# Editing a nanobody against a RelE/StbE family toxin

The target is a type II toxin-antitoxin system mRNA interferase toxin of the RelE/StbE family, from a Myxococcales bacterium.

Target sequence: MNLTRRVQKQILKLPAHVQRKLLTWSRMVGKLGLEEVRKVPGWHDEPLVGPRRDSRSIRLSRAYRAMYRVVQDRGEEVVSVEEVNKHDY

Starting nanobody, numbered sequentially along the chain: DVQLQASGGGSVQAGGSLRLSCVASQNISKDDVAGWYRQVPGSQRERVALIADDDTFLAGSVEGRFTISRDNAKNSIYLQMNNLKPEDSAVYYCRAYASGGYWGQGTQVTVSS

Backbone model:
Amino acid sequence: MNLTRRVQKQILKLPAHVQRKLLTWSRMVGKLGLEEVRKVPGWHDEPLVGPRRDSRSIRLSRAYRAMYRVVQDRGEEVVSVEEVNKHDY
Amino acid sequence: DVQLQASGGGSVQAGGSLRLSCVASQNISKDDVAGWYRQVPGSQRERVALIADDDTFLAGSVEGRFTISRDNAKNSIYLQMNNLKPEDSAVYYCRAYASGGYWGQGTQVTVSS
Repeated sequence: MNLTRRVQKQILKLPAHVQRKLLTWSRMVGKLGLEEVRKVPGWHDEPLVGPRRDSRSIRLSRAYRAMYRVVQDRGEEVVSVEEVNKHDY
Repeated sequence: DVQLQASGGGSVQAGGSLRLSCVASQNISKDDVAGWYRQVPGSQRERVALIADDDTFLAGSVEGRFTISRDNAKNSIYLQMNNLKPEDSAVYYCRAYASGGYWGQGTQVTVSS
């Protein structure tokens, strides 16, 4: 899994339970593969629309979602987490 | 490699309960992904439950009836199955993803009407 510099800084400021949830997702992707993890309904893995239609989101908590896309890195598909957003309620 | 031994299967009437156990030969930490799968003859194995860290994930067909848990001190994974239905009859397999994933031997669960 790959993290942008912005996301690396964001992670340190997230609530502990959100950090744990992202780490859990990353471990599941590494062990099961992304396609299998998308079938796990608890993550609410959904495609984005419009200009970010190559990206998807997962739910980390009631208030937080992570956005990711799959990129090519040296001939391999790599999951890149692009942003972690707080849902304002 | 990790060896997994599943047990606790048996025959039970609908509405009954069973507790499946899976003991690993090596330490399976909470950092590892583990789970339970089931298979009816002629079908592919179906994911029933996963546990990763302190989070659990149940298939929709068993949500509210089954609970997965892990005891790292005993290198064990459990599946508590309540309110069993005939469609839950299958061979149940545990799996740990330590060192690239590994299947245990199955245990038969038979639920009669």

All structures and outcomes here are computed rather than measured, with each effect reflecting how a prediction rates the interface.

## Y97V and G100R

What do Y97V and G100R do in the binder's CDR3?

Together they are predicted to improve binding, and the pair becomes the running best. Tyr97 packs against the target's Lys31 and Leu32, whereas the smaller valine keeps only Lys31. Neither glycine nor arginine at 100 makes steady contact.

The gains come elsewhere: the binder's Tyr37 forms a hydrogen bond and its Arg95 a salt bridge with the target's Glu36, while its Arg47 packs against the target's Lys39. Removing the ring may let this face settle closer, but the round cannot separate the edits.

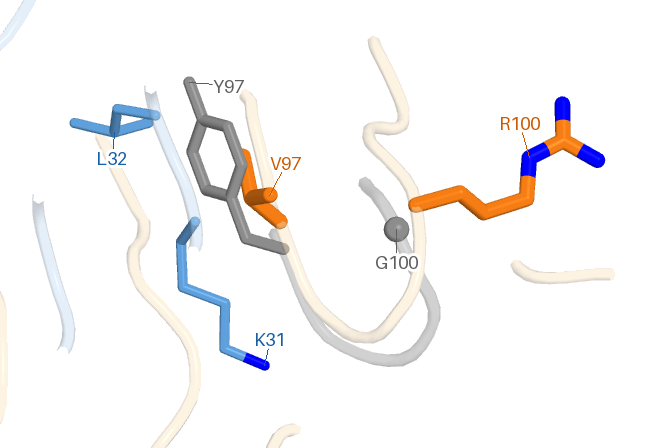
Y97V and G100R are shown with the target's Lys31 and Leu32, with old side chains in gray, new ones in orange and target residues in blue. These views use one predicted model apiece and draw its polar contacts as dashes; the description keeps to bonds found in a majority of the models.

## D31N, D53G and L58G

How does D31N in CDR1 fare with D53G and L58G in CDR2?

The combination is predicted to impair binding and is dropped. Both aspartates form salt bridges with the target's Arg27. Neutral Asn31 keeps only a hydrogen bond, while Gly53 hardly reaches Arg27 and loses the hydrogen bond to the target's Thr24. Gly58 gives up a faint contact with the target's Pro41.

The binder's Asp55 also trades its salt bridge with the target's Lys21 for a hydrogen bond to Thr24, and binder Arg47 stops packing on target Lys39 and Val40. Losing charge pairs along this basic helix is a plausible cause.

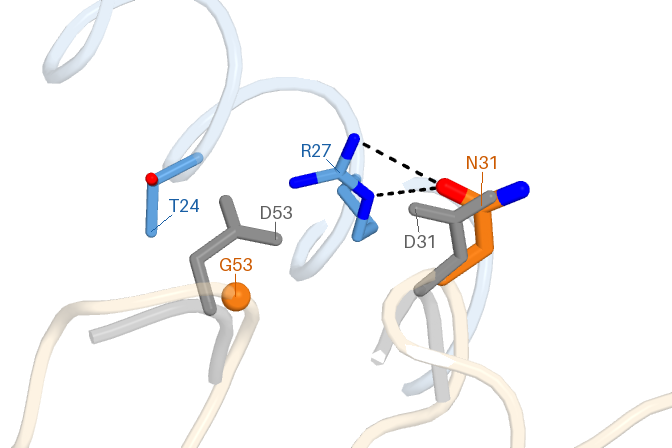
D31N and D53G are shown with the target's Thr24 and Arg27.

## A52W

What follows from A52W in CDR2?

It is predicted to impair binding severely, so alanine stays. The methyl group of Ala52 rests on the target's Met28, but with tryptophan the model finds no reliable way to place the binder. The likely reason is that a bulky ring cannot fit so close to the helix.

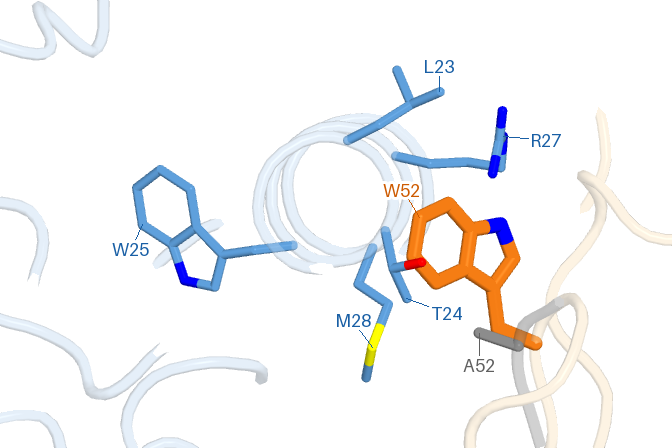
The A52W variant is laid onto the earlier design's pose, with the target's Leu23, Thr24, Trp25, Arg27 and Met28.

## R95K

What is the effect of R95K in CDR3?

This edit is predicted to impair binding greatly and is not kept. Arg95 forms a salt bridge with the target's Glu36, and the lysine variant has no dependable bound arrangement. Both residues are positive, so arginine's longer reach and flat, hydrogen-bonding guanidinium group may be what matter.

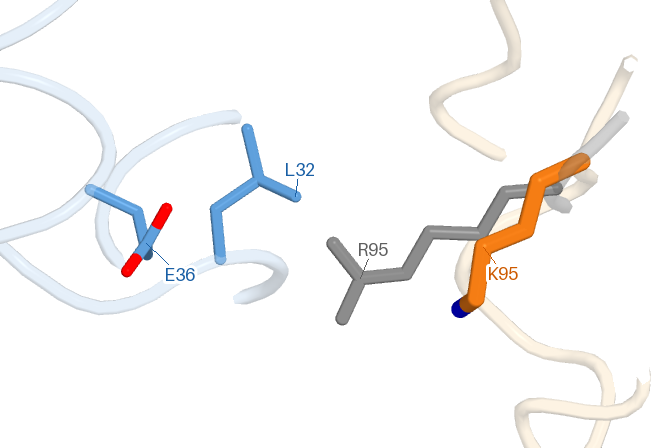
R95K is shown with the target's Leu32 and Glu36.

## D54I

How does the design respond to D54I in CDR2?

The edit is predicted to improve binding and joins the running best. Asp54 has no steady partner, while isoleucine packs against the target's Arg20. Arginine has a hydrocarbon stem beneath its charged tip, which probably offers a surface for the nonpolar side chain.

The neighbors rearrange too. The binder's Asp53 leaves the target's Thr24 and Arg27 for a salt bridge with Arg20, and the binder's Asp55 gains a hydrogen bond to Thr24.

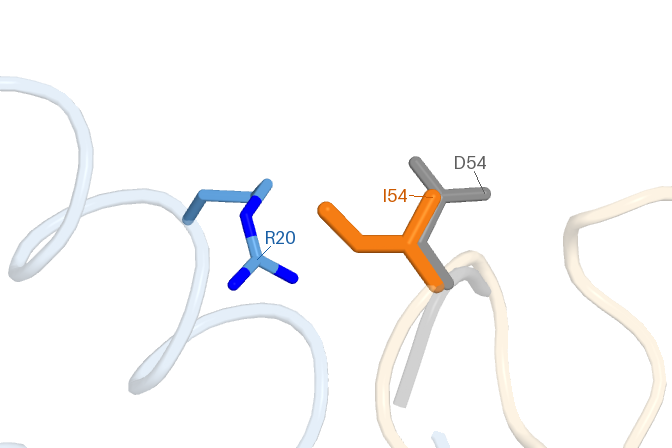
D54I is shown with the target's Arg20.

## A52Y, D55G and R95K

What happens when A52Y and D55G in CDR2 accompany R95K in CDR3?

The set is predicted to impair binding sharply and is discarded. No trustworthy complex emerges, so only the old contacts are informative. Ala52 sits on the target's Met28. Asp55 pairs with the target's Arg20, packs on Lys21 and Thr24, and hydrogen bonds to Thr24. Arg95 only grazes the target's Leu32 in this model of the running best.

Tyrosine may crowd the helix, and glycine removes a well-connected side chain. However, R95K is damaging even alone, so the other edits' shares are unknown.

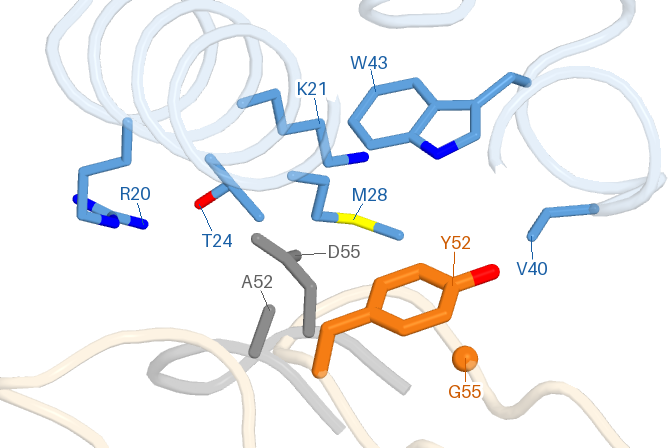
A52Y and D55G are shown with the target's Arg20, Lys21, Thr24, Met28, Val40 and Trp43.

## A98P

What does A98P do in CDR3?

On its own, it is predicted to impair binding markedly, and the running best stands. The backbone of Ala98 hydrogen bonds to the target's Lys31, which proline here only brushes. The binder's Arg47 also loses its packing on the target's Val40. Proline restricts backbone geometry and, among these neighboring residues, may shift the loop out of position.

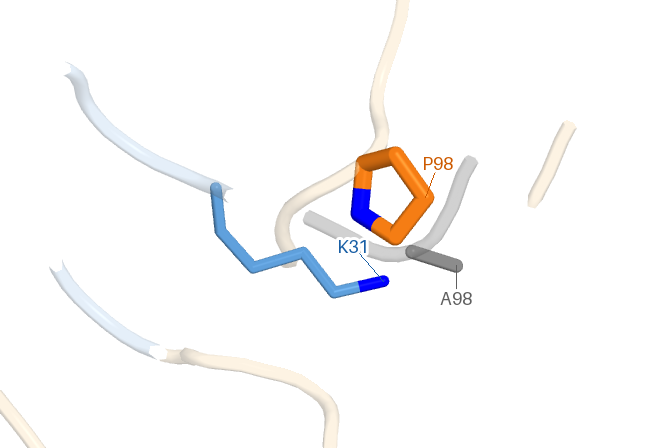
A98P is shown with the target's Lys31.

## K30S, A34L and A98P

How do K30S and A34L in CDR1 fare alongside A98P?

This trio is predicted to impair binding heavily and is set aside. Ser30 just reaches the target's Arg27, where lysine has no steady contact, and position 34 stays clear of the target. Pro98 packs on the target's Lys31 but lacks alanine's backbone hydrogen bond.

The binder also loses Asp31's packing on target Arg27, Asp32's salt bridge with target Lys31 and Arg47's packing on target Val40. The result resembles A98P alone, so it says little about the CDR1 edits.

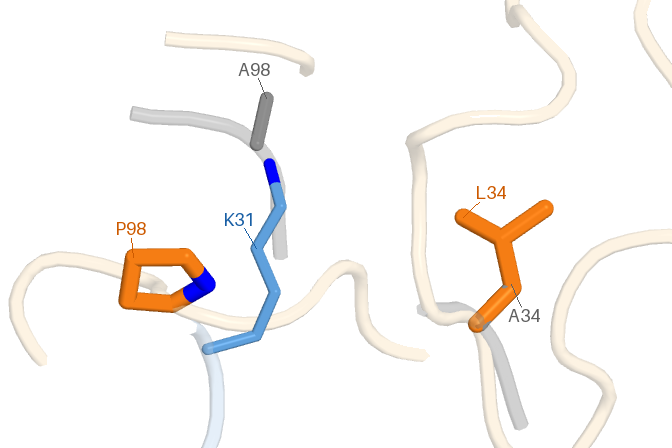
A98P and A34L are shown with the target's Lys31, with the old binder laid onto the new pose.

## L58Y, A98P and G101S

What comes of L58Y in CDR2 with A98P and G101S in CDR3?

The three are predicted to improve binding, and all are carried forward. Tyr58, like leucine, only skims the target's Pro41, and neither glycine nor serine at 101 has a steady partner. This time Pro98 retains the backbone hydrogen bond to the target's Lys31, presumably through its carbonyl oxygen, since proline has no backbone NH.

The contacts do not explain the gain. Ser101 might help the loop accommodate proline, but its role cannot be separated from that of Tyr58.

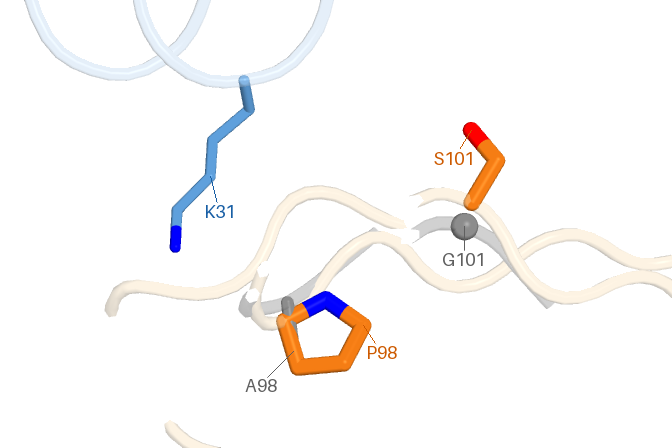
A98P and G101S are shown with the target's Lys31.

## L50E and D53N

Where do L50E and D53N in CDR2 leave the design?

They are predicted to impair binding substantially, and neither is kept. Leu50 lightly touches the target's nonpolar Met28, Leu32 and Val40. Glutamate brings a negative charge to that patch, close to the target's Glu36, which probably repels it. Asn53 meanwhile loses the salt bridge with the target's Arg20 and only grazes Arg20 and Thr24. New packing between binder Phe57 and target Lys21 evidently does not compensate.

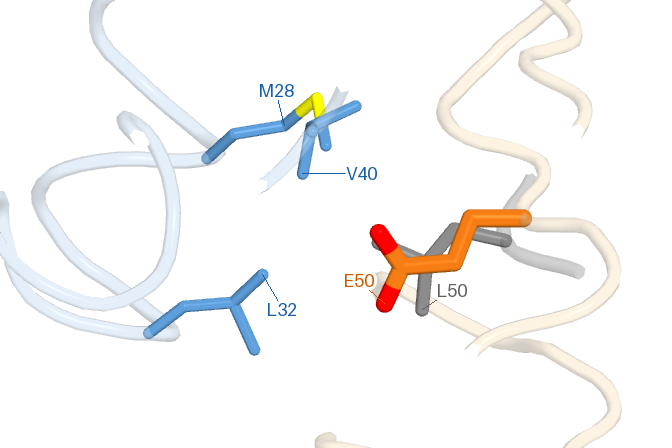
L50E is shown with the target's Met28, Leu32 and Val40.

## D31I and D55N

What results from D31I in CDR1 and D55N in CDR2?

The pair is predicted to impair binding by a wide margin and is rejected. Asp31 packs against the target's Arg27 and pairs with its charge, whereas isoleucine makes no steady contact. Asn55 preserves the packing on the target's Lys21 and Thr24 and the hydrogen bond to Thr24, but loses the salt bridges with Arg20 and Lys21.

Although binder Asp32 gains packing on target Lys31, the round again suggests that this helix favors negative partners.

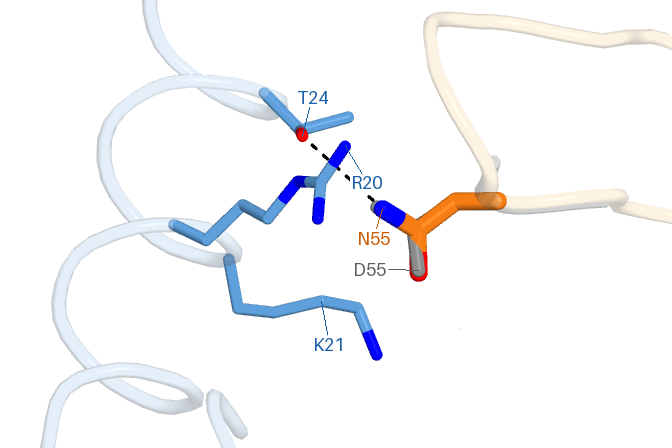
D55N is shown with the target's Arg20, Lys21 and Thr24.

## D53E and R95Y

How do D53E in CDR2 and R95Y in CDR3 play out?

Together they are predicted to impair binding severely, leaving the running best unchanged. Asp53 and Arg95 form salt bridges with the target's Arg20 and Glu36, respectively, and the variant cannot be placed with confidence. Glutamate keeps its charge but extends farther, while tyrosine cannot supply a positive partner for Glu36. Either edit could contribute.

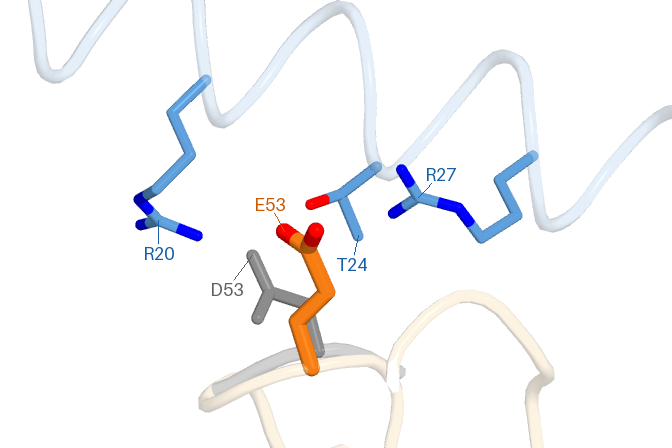
The variant carrying D53E is laid onto the earlier design's pose, with the target's Arg20, Thr24 and Arg27.

## D32E

What is the outcome of D32E in CDR1?

It is predicted to impair binding strongly, so aspartate remains. Both side chains make only glancing contact with the target's Lys31, though the binder's Asp53 loses its salt bridge with the target's Arg20. The extra methylene may disturb the loop, but the contacts do not account for so large an effect.

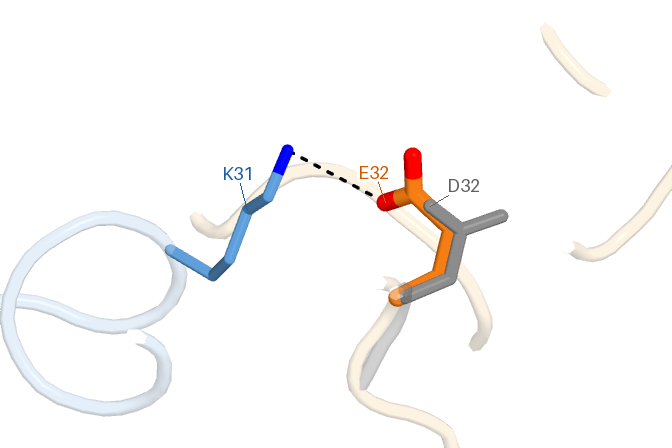
D32E is shown with the target's Lys31.

## D31E, I54L and V97A

What happens with D31E, I54L and V97A, one in each CDR?

The combination is predicted to impair binding greatly and is dropped. Each new residue keeps its predecessor's contacts: Glu31 packs and pairs with the target's Arg27, Leu54 packs on the target's Arg20, and Ala97 on the target's Lys31.

The losses lie elsewhere. The binder's Tyr37 and Arg95 both let go of the target's Glu36, and binder Asp53 loses target Arg20. Small changes in length and branching may together shift how the binder sits.

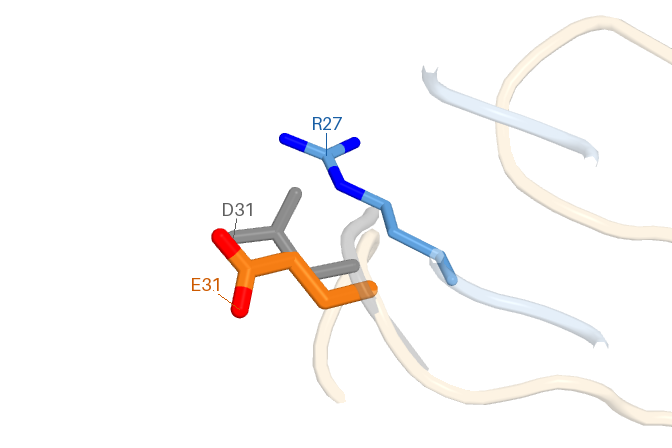
D31E is shown with the target's Arg27.

## V33F

How does V33F fare in CDR1?

It is predicted to impair binding sharply and is not adopted. Val33 nestles against the target's Met28, Lys31 and Leu32, while phenylalanine keeps only Met28 and Leu32. The binder also loses Asp31's packing on target Arg27 and Asp53's salt bridge with target Arg20. The ring is suitably nonpolar but probably too large for this spot.

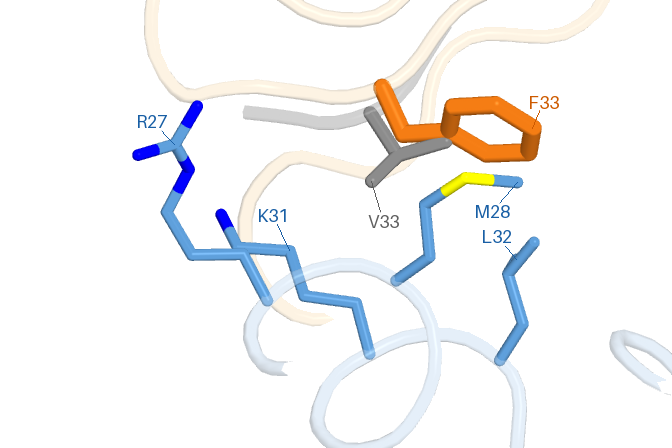
V33F is shown with the target's Arg27, Met28, Lys31 and Leu32.

## I28L, K30S and V33I

What do I28L, K30S and V33I do together in CDR1?

They are predicted to leave binding essentially unchanged and are not carried forward. Binder positions 28 and 30 have no steady contact before or after. Ile33 preserves valine's packing on the target's Met28, Lys31 and Leu32, although binder Asp31 stops packing on target Arg27. Position 33 seems to accept a modestly larger branched side chain.

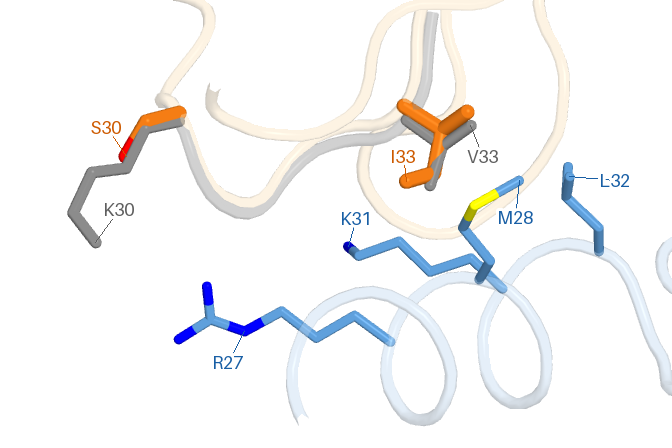
V33I and K30S are shown with the target's Arg27, Met28, Lys31 and Leu32.

## A34L

What is the effect of A34L in CDR1?

Predicted binding stays about the same, and the running best keeps alanine. Neither residue makes steady contact with the target. The salt bridge between binder Asp53 and target Arg20 disappears here too, suggesting that its loss alone does not explain the large setbacks in other rounds.

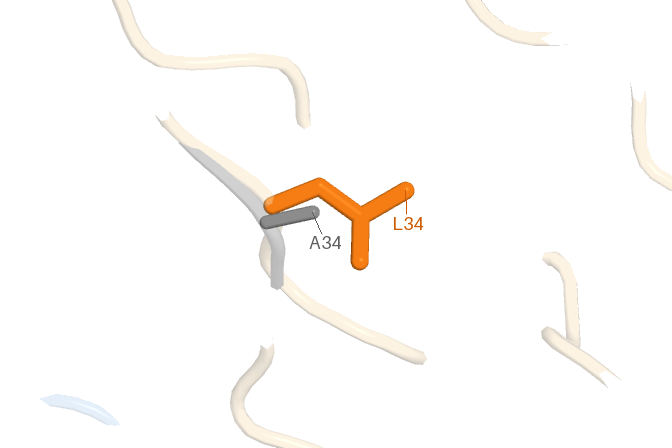
A34L is shown with no target residue close enough to be drawn.

## I54E and R95Y

What follows from I54E in CDR2 and R95Y in CDR3?

The pair is predicted to impair binding heavily and is discarded. Glu54 keeps isoleucine's packing on the target's Arg20 and adds a salt bridge, while binder Asp53 loses its own. Tyr95 packs on the target's Leu32 instead of pairing with Glu36, and binder Tyr37 loses its hydrogen bond to that glutamate.

Weakening the hold on Glu36 is the likelier cause, since every variant replacing Arg95 fares badly, though this round does not isolate it.

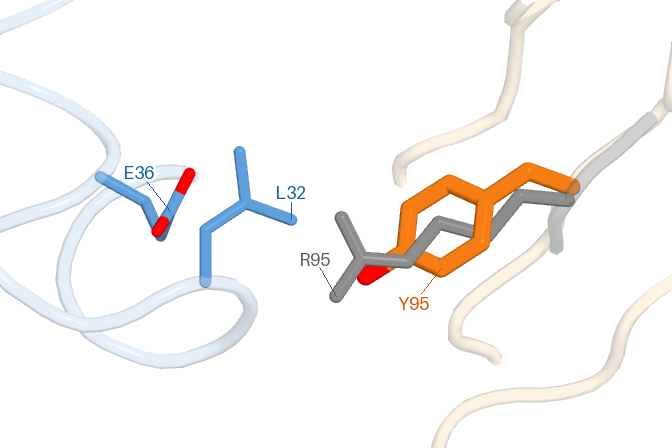
R95Y is shown with the target's Leu32 and Glu36.

## The overall best design

The best design carries D54I, L58Y, Y97V, A98P, G100R and G101S. It is predicted to bind far better than the start, with a confidently modelled interface.

Final sequence: DVQLQASGGGSVQAGGSLRLSCVASQNISKDDVAGWYRQVPGSQRERVALIADIDTFYAGSVEGRFTISRDNAKNSIYLQMNNLKPEDSAVYYCRAVPSRSYWGQGTQVTVSS

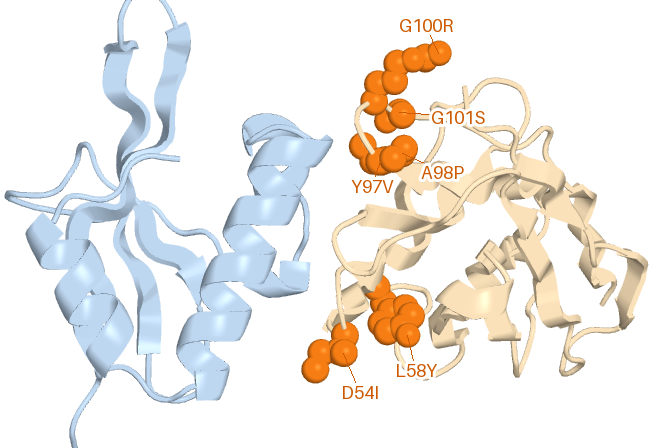
The whole final complex is shown with the target in pale blue, the binder in pale orange and the side chains that differ from the start as orange spheres.

## What this target wants from a binder

The predictions favor acidic partners for the target's basic helix: binder Asp31 for Arg27, and binder Asp53 and Asp55 around Arg20 and Lys21, with Asp55 also hydrogen bonding to Thr24. Isoleucine at binder position 54 adds packing on Arg20.

Around the target's Met28 and Leu32, they favor compact nonpolar residues, with alanine at binder position 52 and valine or isoleucine at 33. Binder Phe57 covers the target's Met28, Val40 and Trp43, and binder Arg47 holds the target's Lys39 and Val40.

At the target's Glu36, the preferred arrangement is binder Arg95 supported by Tyr37. The target's Lys31 takes packing from binder Val97 and a backbone hydrogen bond from position 98, where proline is favored only alongside Tyr58 and Ser101.

The predictions argue against aromatic rings at binder positions 33 and 52, replacing Arg95 and lengthening Asp32. Combined edits also caution against neutralizing the interface aspartates or placing a negative charge near the target's Glu36.